The binder covers a surface made mostly of β-strands on a PH domain-containing protein from Streptomyces, where aromatic and aliphatic side chains lie among charged and polar ones. It is a helical minibinder of 89 residues that meets this surface with helices 1, 2 and 4 and the loop after helix 1.

Target sequence: MAVDRRNSVVVDINGVAFEDHGVSVDFSWEEIRSVHYKASGNGKALMVAVIHLDGGFFECAVEAKPRERLHQWFAHLAQVLGHYRPMG

Starting binder: SRAELREERRRQGRLLQAKPAAAAFFGLMDAAPGLSYREVVRRLRRALPRLRRERRELGPNREINFAIELAEDSLREYRRRLAEEEAAQ

Here is the predicted structure of the unmutated complex.
Amino acid sequence: MAVDRRNSVVVDINGVAFEDHGVSVDFSWEEIRSVHYKASGNGKALMVAVIHLDGGFFECAVEAKPRERLHQWFAHLAQVLGHYRPMG
Amino acid sequence: SRAELREERRRQGRLLQAKPAAAAFFGLMDAAPGLSYREVVRRLRRALPRLRRERRELGPNREINFAIELAEDSLREYRRRLAEEEAAQ
Repeated sequence: MAVDRRNSVVVDINGVAFEDHGVSVDFSWEEIRSVHYKASGNGKALMVAVIHLDGGFFECAVEAKPRERLHQWFAHLAQVLGHYRPMG
Repeated sequence: SRAELREERRRQGRLLQAKPAAAAFFGLMDAAPGLSYREVVRRLRRALPRLRRERRELGPNREINFAIELAEDSLREYRRRLAEEEAAQ
């Protein structure tokens, strides 16, 4: 779970859930085509994108505080996505 | 509301369908774990100019900006992995 004061990204057995300033969007694994993530341009935030099976693009950004937490989130996402989205 | 979310998904879906270079790039990244580092580098080198042309044609947007930034980061990382792999051979 990546969280800051206003936003969150959760990846679990149910799928991917974004919260952006109190507005929530949930995606089950069955409706997700792919999930991608990167650091923001200033290196302070995790950015996660979901590509829906119907072609929709959804993203959420979560600021890492302290900035070192970003590496922990990257490692966690790689592990969790490898578990729920194996190669293939 | 769920109706608003469903409408937003359809609107965003139509936008992504109009962006074939971005769509192809995301497909490449989803498939990348099953490809050799050399093949990923080759495909990323082809994808970047197509993404940049698509951004010029359609203007900046979230999907294309995310795709270009991820493609640039990924190309740098996969080139590093490829060089390490070839040095170990």

All structures and outcomes here are computed, not measured, with each effect reflecting how a predicted interface is rated. Each design makes one substitution in the baseline, the best binder up to that point.

## Design 1: E63L

E63L replaces a glutamate on binder helix 4 that rests against target F57. The substitution probably leaves the binder holding the target about as tightly, according to the prediction, and the starting design remains the baseline.

The leucine also touches F57, while binder L16 loses target I51 and binder F26 loses target F57. Any benefit of a nonpolar neighbour for the ring may be offset by those losses.

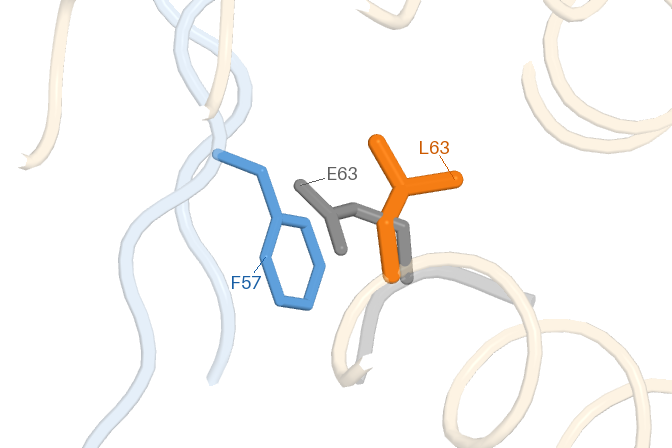
E63L beside target F57, with the old side chain in gray, the new one in orange and the target in blue. In every panel, a dashed line is a polar contact in that particular model; the text goes by what most predictions agree on, which may be fewer bonds.

## Design 2: F66V

Binder F66, on helix 4, lies among target H36, K38, M47, A49 and F57. With F66V, modelled binding drops sharply, and the substitution is not kept.

The variant cannot be placed on the target with confidence, so its contacts are unknown. A short, branched valine probably cannot span the patch that the ring covers.

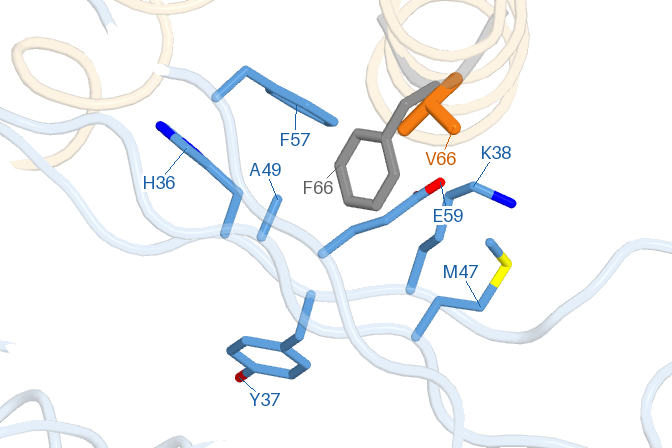
F66V laid onto the baseline pose, among target H36, Y37, K38, M47, A49, F57 and E59.

## Design 3: L70F

One turn along helix 4, L70F enlarges a leucine that touches target H36 and K38. This variant is predicted to bind far worse than the baseline, so L70 stays.

No reliable binding arrangement emerges. One plausible reading is that a broad, rigid ring does not fit beside H36 and K38, which also have to accommodate binder F66.

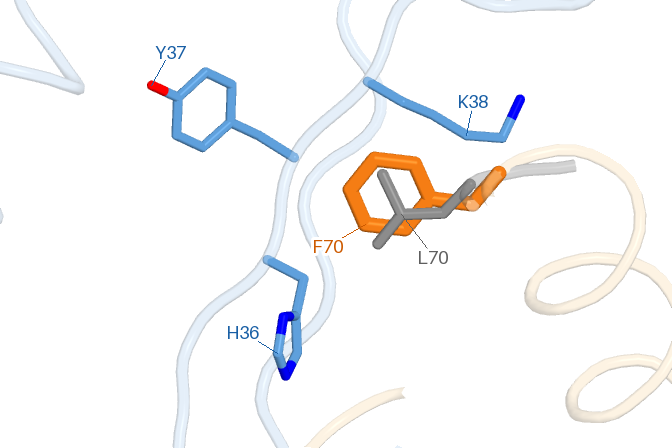
L70F with target H36, Y37 and K38.

## Design 4: R9L

R9L replaces an arginine on binder helix 1 that hydrogen-bonds to the backbone of target D26, lies against F27 and F58, and forms a salt bridge with E31. In predicted binding, the substitution makes the binder superior to the baseline, and it is carried forward.

Leucine keeps only the F58 contact. Elsewhere, binder L5 gains target V25 and binder R62 stops nestling against target E59. The nonpolar surface around V25 and F58 may suit a compact, uncharged residue better than a long, flexible one. Exposed salt bridges compete with water and can be worth less than they appear.

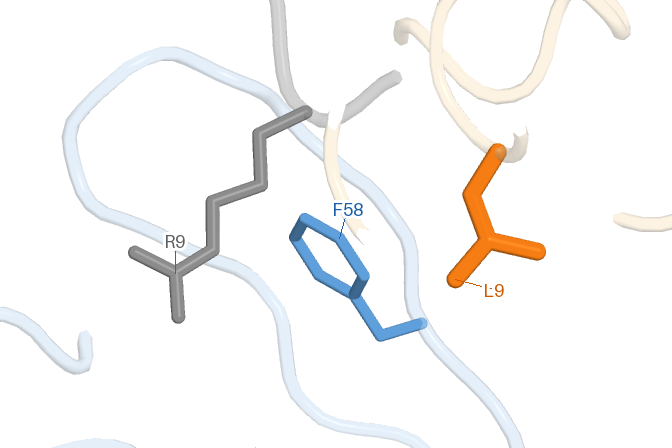
R9L next to target F58, with the old binder laid onto the new pose.

## Design 5: F66L

F66L puts leucine in place of the helix 4 ring that contacts target H36, K38, M47, A49 and F57. It is expected to leave the binder holding the target much less tightly, and the baseline is unchanged.

The prediction gives no dependable pose. Leucine is hydrophobic, longer than valine and well suited to a helix, so the result suggests that this site needs the size or flat face of an aromatic ring.

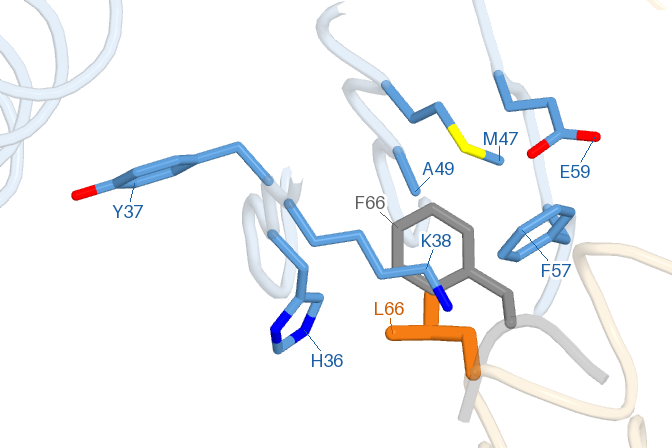
F66L among target H36, Y37, K38, M47, A49, F57 and E59.

## Design 6: F66V with L9 present

F66V is now made in the binder carrying L9, again removing the ring from target H36, K38, M47, A49 and F57. Computed binding falls steeply, and F66 is retained.

Once more the binder's placement is uncertain. The same result in both backgrounds suggests that the change on helix 1 cannot make up for lost packing under helix 4.

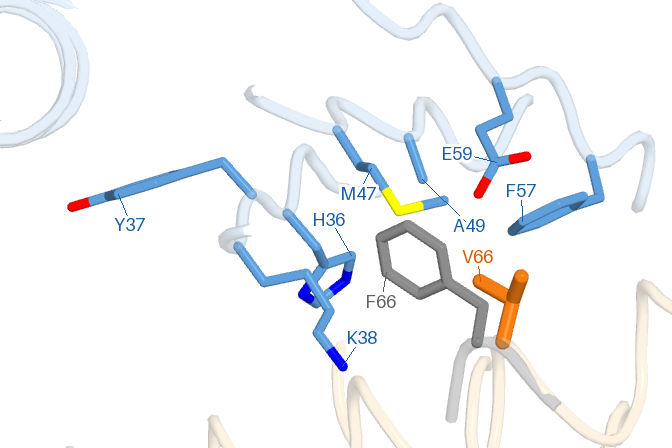
F66V with target H36, Y37, K38, M47, A49, F57 and E59.

## Design 7: E63A

E63A trims the helix 4 glutamate beside target F57 to a methyl group. The resulting variant binds better in the model and becomes the baseline, carrying both L9 and A63.

Alanine still reaches F57. Binder R62 settles back against target E59, and binder L5 loses target V25. Leucine also removed the charge but brought no gain in the starting binder, so small size probably matters, perhaps by letting helix 4 sit more comfortably on the strands.

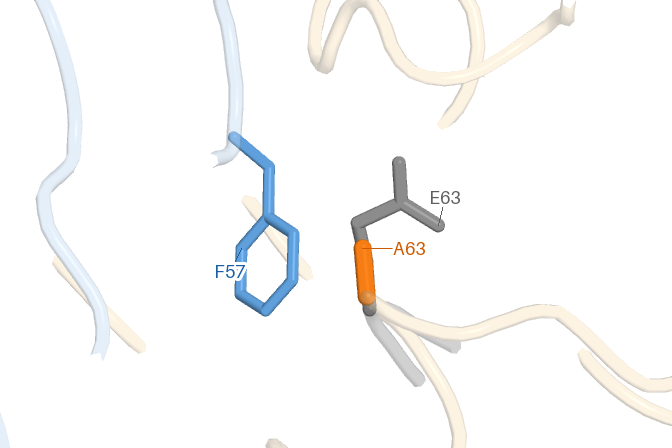
E63A beside target F57.

## Design 8: L15A

L15A shortens a residue in the binder loop after helix 1 that only grazes target D54 and G55. For binding the target, it is predicted to make the binder far inferior to the baseline, and it is dropped.

Alanine has no consistent target contact, and binder D30 loses target S34. These small changes do not explain so large an effect. The leucine may help to shape the loop, a role that target contacts alone would not reveal.

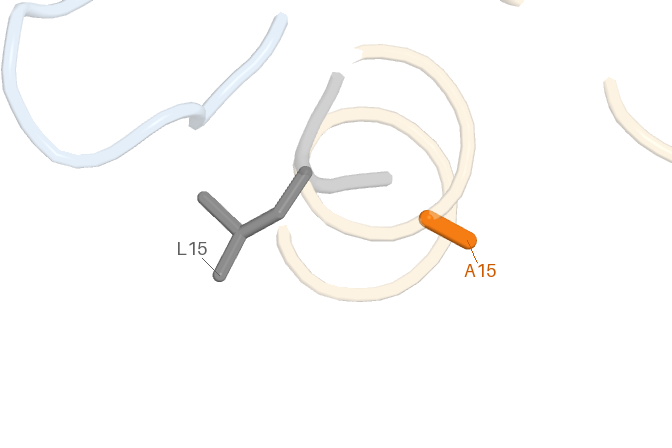
L15A with the old binder laid onto the new pose and no target residue near enough to draw.

## Design 9: F26A

F26A removes a ring on binder helix 2 that sits against target H36, I51 and F57. The likely result is a much looser hold on the target, as modelled, so F26 stays.

Alanine keeps only I51, and the binder shifts. Its R6, L9 and R14 gain target F58, V25 and D20 respectively, while its D30 loses target S34 and its F66 loses target H36. The ring appears to seat the binder on the strands, and the added contacts around helix 1 do not seem to replace that support.

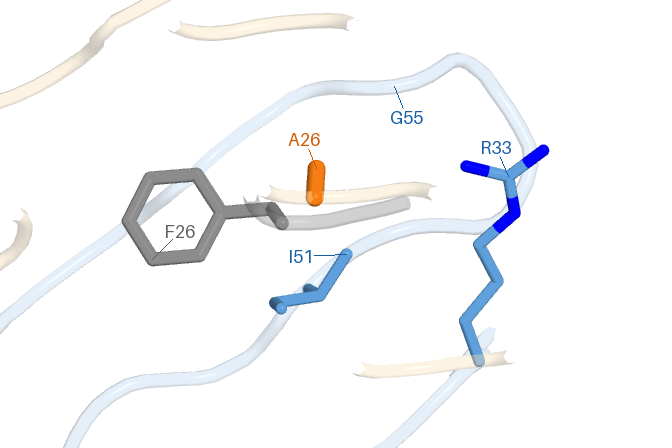
F26A near target R33, I51 and G55, with the old binder laid onto the new pose.

## Design 10: A63I

Binder A63 on helix 4 touches target F57, and A63I puts a larger, branched side chain there. Binding drops, per the model, and alanine is kept.

Isoleucine touches the same ring and gains no other partner, so the contacts do not account for the loss. Extra bulk in a close space, or isoleucine's weaker preference for helices, could be responsible.

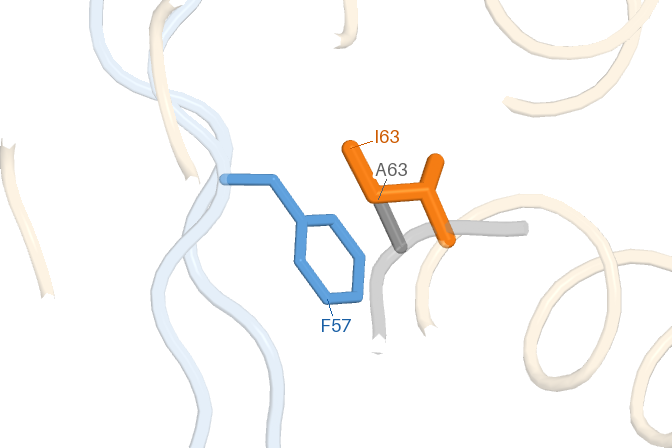
A63I beside target F57.

## Design 11: L16V

L16V alters a binder loop residue that touches target I51 and F57 and shares a backbone hydrogen bond with G55. This variant is predicted to bind far better, and V16 joins L9 and A63 in the baseline.

Valine stays against F57, and its backbone now bonds to the backbone of F57 instead of G55. On helix 1, binder R6 gains a hydrogen bond to the target D26 backbone, contact with F27 and a salt bridge with E31. Because β-branched residues favor extended conformations, valine may help the loop pair with the target strand and so position helix 1 better.

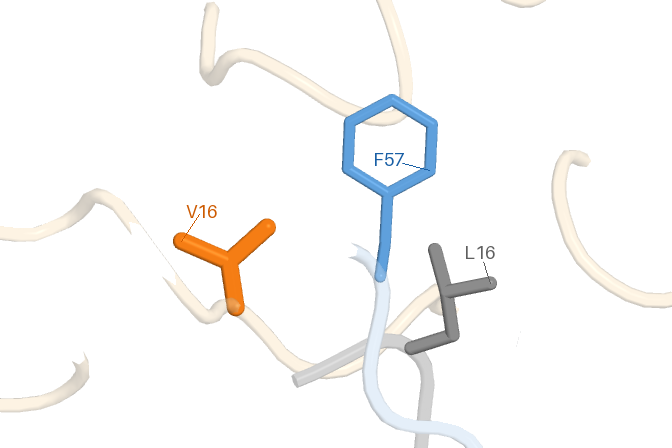
L16V at target F57, with the old binder laid onto the new pose.

## Design 12: F66Y

F66Y adds a hydroxyl to the helix 4 ring, which in this baseline contacts target H36, Y37, K38, M47, A49 and F57. In terms of computed binding, the variant is on par with the baseline, which keeps F66.

Tyrosine hydrogen-bonds to the backbones of target H36, Y37 and M47 and lies against K38, M47, A49, F57 and E59. Binder R62 loses its packing with E59. The ring probably supplies what matters, while the new bonds may only repay the cost of taking the hydroxyl out of water.

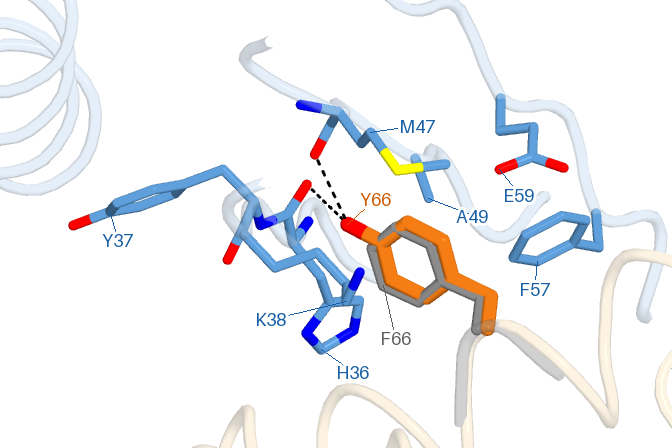
F66Y among target H36, Y37, K38, M47, A49, F57 and E59.

## Design 13: L9M

L9M lengthens the helix 1 side chain that now rests on target V25 and F58. It is predicted to leave the binder less tightly bound and is not adopted.

Methionine keeps both partners and adds target V23, which binder L5 loses. Binder R14 comes to lie against target D20. The longer chain may merely take over a neighbour's contact while costing more flexibility on binding.

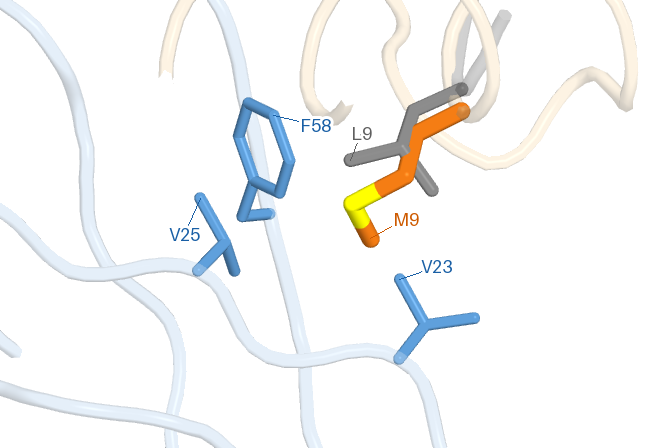
L9M with target V23, V25 and F58.

## Design 14: M29L

M29, on binder helix 2, only brushes target H36. With M29L, modelled binding holds about steady, and the baseline is unchanged.

Leucine makes fuller contact with H36. That histidine is already flanked by binder F26, F66 and L70, so further packing may have little to add.

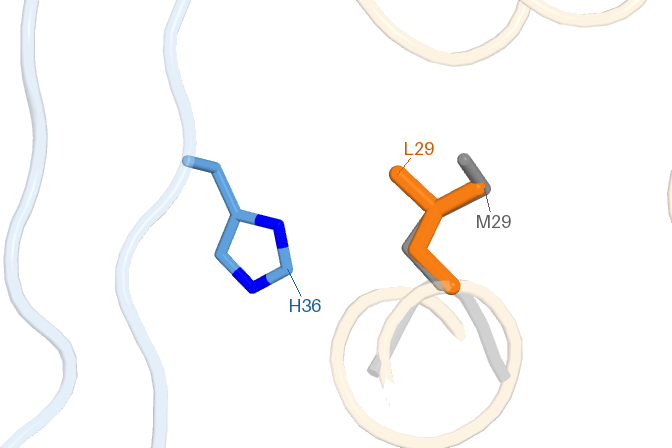
M29L beside target H36.

## Design 15: L9A

L9A cuts back the helix 1 leucine lying on target V25 and F58. The variant is expected to bind about the same, and L9 stays.

Alanine only skims target V23, V25 and F58. Binder R2 gains packing and a salt bridge with target D26, and binder R14 bonds to the target D20 backbone. Meanwhile, binder L5 loses target V23, binder Q17 its bond to the target D54 backbone, and binder F66 its contact with target Y37. These changes may cancel. They also suggest that R9L helped more by removing arginine than by adding leucine's bulk.

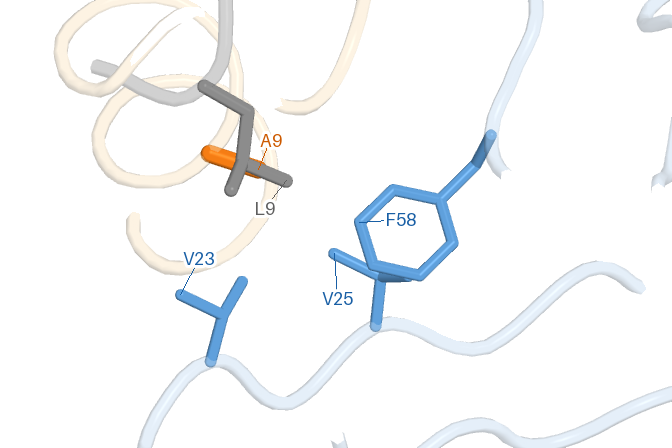
L9A with target V23, V25 and F58.

## Design 16: A63E

A63E returns glutamate to the helix 4 position where alanine touches target F57. In predicted binding, this makes the binder far inferior to the baseline, so A63 is retained.

Glutamate still contacts F57, but distant interactions go: the salt bridges from binder R2 to target E31 and from binder R14 to target D20, and the contact of binder R6 with target F27. A larger, charged residue here may disturb how the whole binder sits.

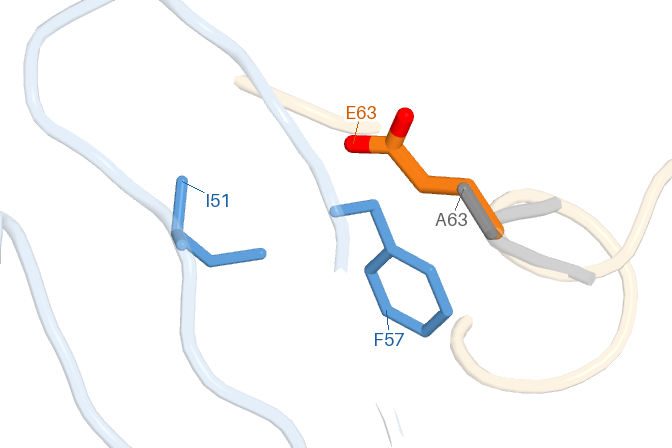
A63E near target I51 and F57.

## Design 17: L5F

L5F places a ring on binder helix 1 where leucine touches target V23. The binder probably holds the target about as tightly, by the model's estimate, and the baseline keeps L5.

Phenylalanine rests on target V25 instead, and binder L9 loses target F58. Binder R6 gives up the target D26 backbone and F27 for a hydrogen bond and packing with H52 and a salt bridge with D54. Helix 1 seems able to trade one set of contacts for another of similar value.

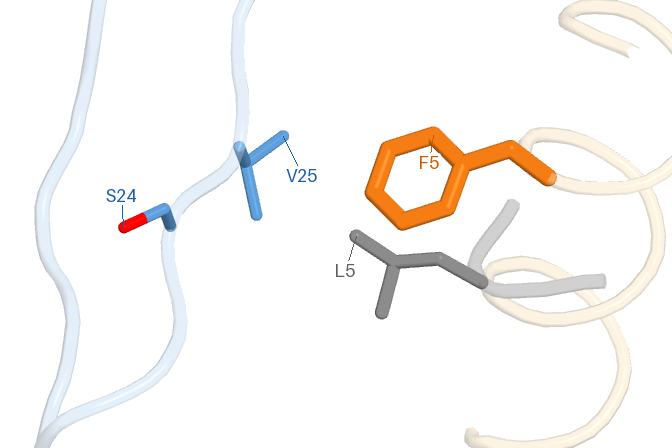
L5F near target S24 and V25, with the old binder laid onto the new pose.

## Design 18: L15I

L15I changes the branching of the binder loop leucine, which in this baseline lies along target G56, F57 and F58. Computed binding stays roughly level, and L15 remains.

Isoleucine keeps G56 and F58. Binder R14 gains target F58 and binder D30 forms a salt bridge with target R85, while binder L9 and R62 lose their packing with target F58 and E59 respectively. Taken with L15A, this suggests that nonpolar bulk matters here more than exact shape.

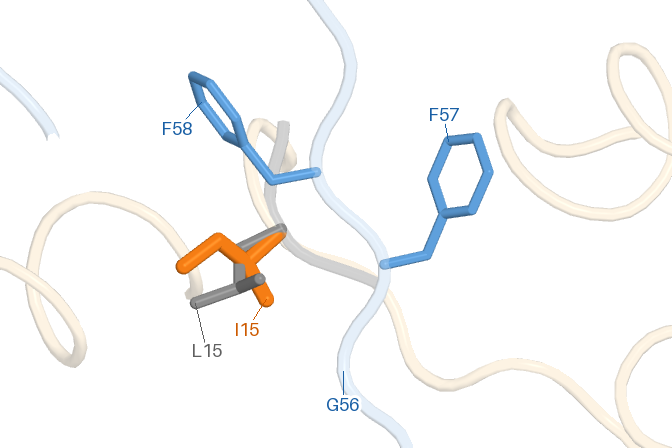
L15I with target G56, F57 and F58.

## The best design and what the target wants

The best binder is design 11, which combines R9L, L16V and E63A and is predicted to bind far better than the start, with a confidently modelled interface.

Final binder: SRAELREELRRQGRLVQAKPAAAAFFGLMDAAPGLSYREVVRRLRRALPRLRRERRELGPNRAINFAIELAEDSLREYRRRLAEEEAAQ

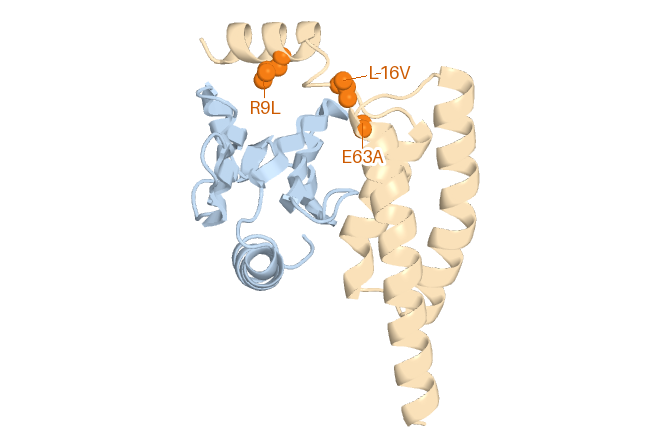
The final complex, with the target in pale blue, the binder in pale orange and side chains that differ from the start as orange spheres.

The predictions favor aromatic rings at the centre of the interface. Binder position 66 takes phenylalanine or tyrosine over target K38, M47, A49 and F57, and binder F26 covers target H36, I51 and F57. Nearby, they favor leucine over phenylalanine at binder position 70 and a small alanine at 63. Binder R62 and E69 add salt bridges to target E59 and K38, though neither is tested by substitution.

In the binder loop, the predictions favor valine at 16, with its backbone paired to target F57, and a bulky aliphatic residue at 15. Other binder positions are more tolerant: leucine or alanine serves at 9, leucine or phenylalanine at 5, and methionine or leucine at 29.

On the same computed evidence, the binder should avoid valine or leucine at 66, alanine at 15 or 26, phenylalanine at 70, glutamate or isoleucine at 63, and the long, flexible arginine or methionine at 9.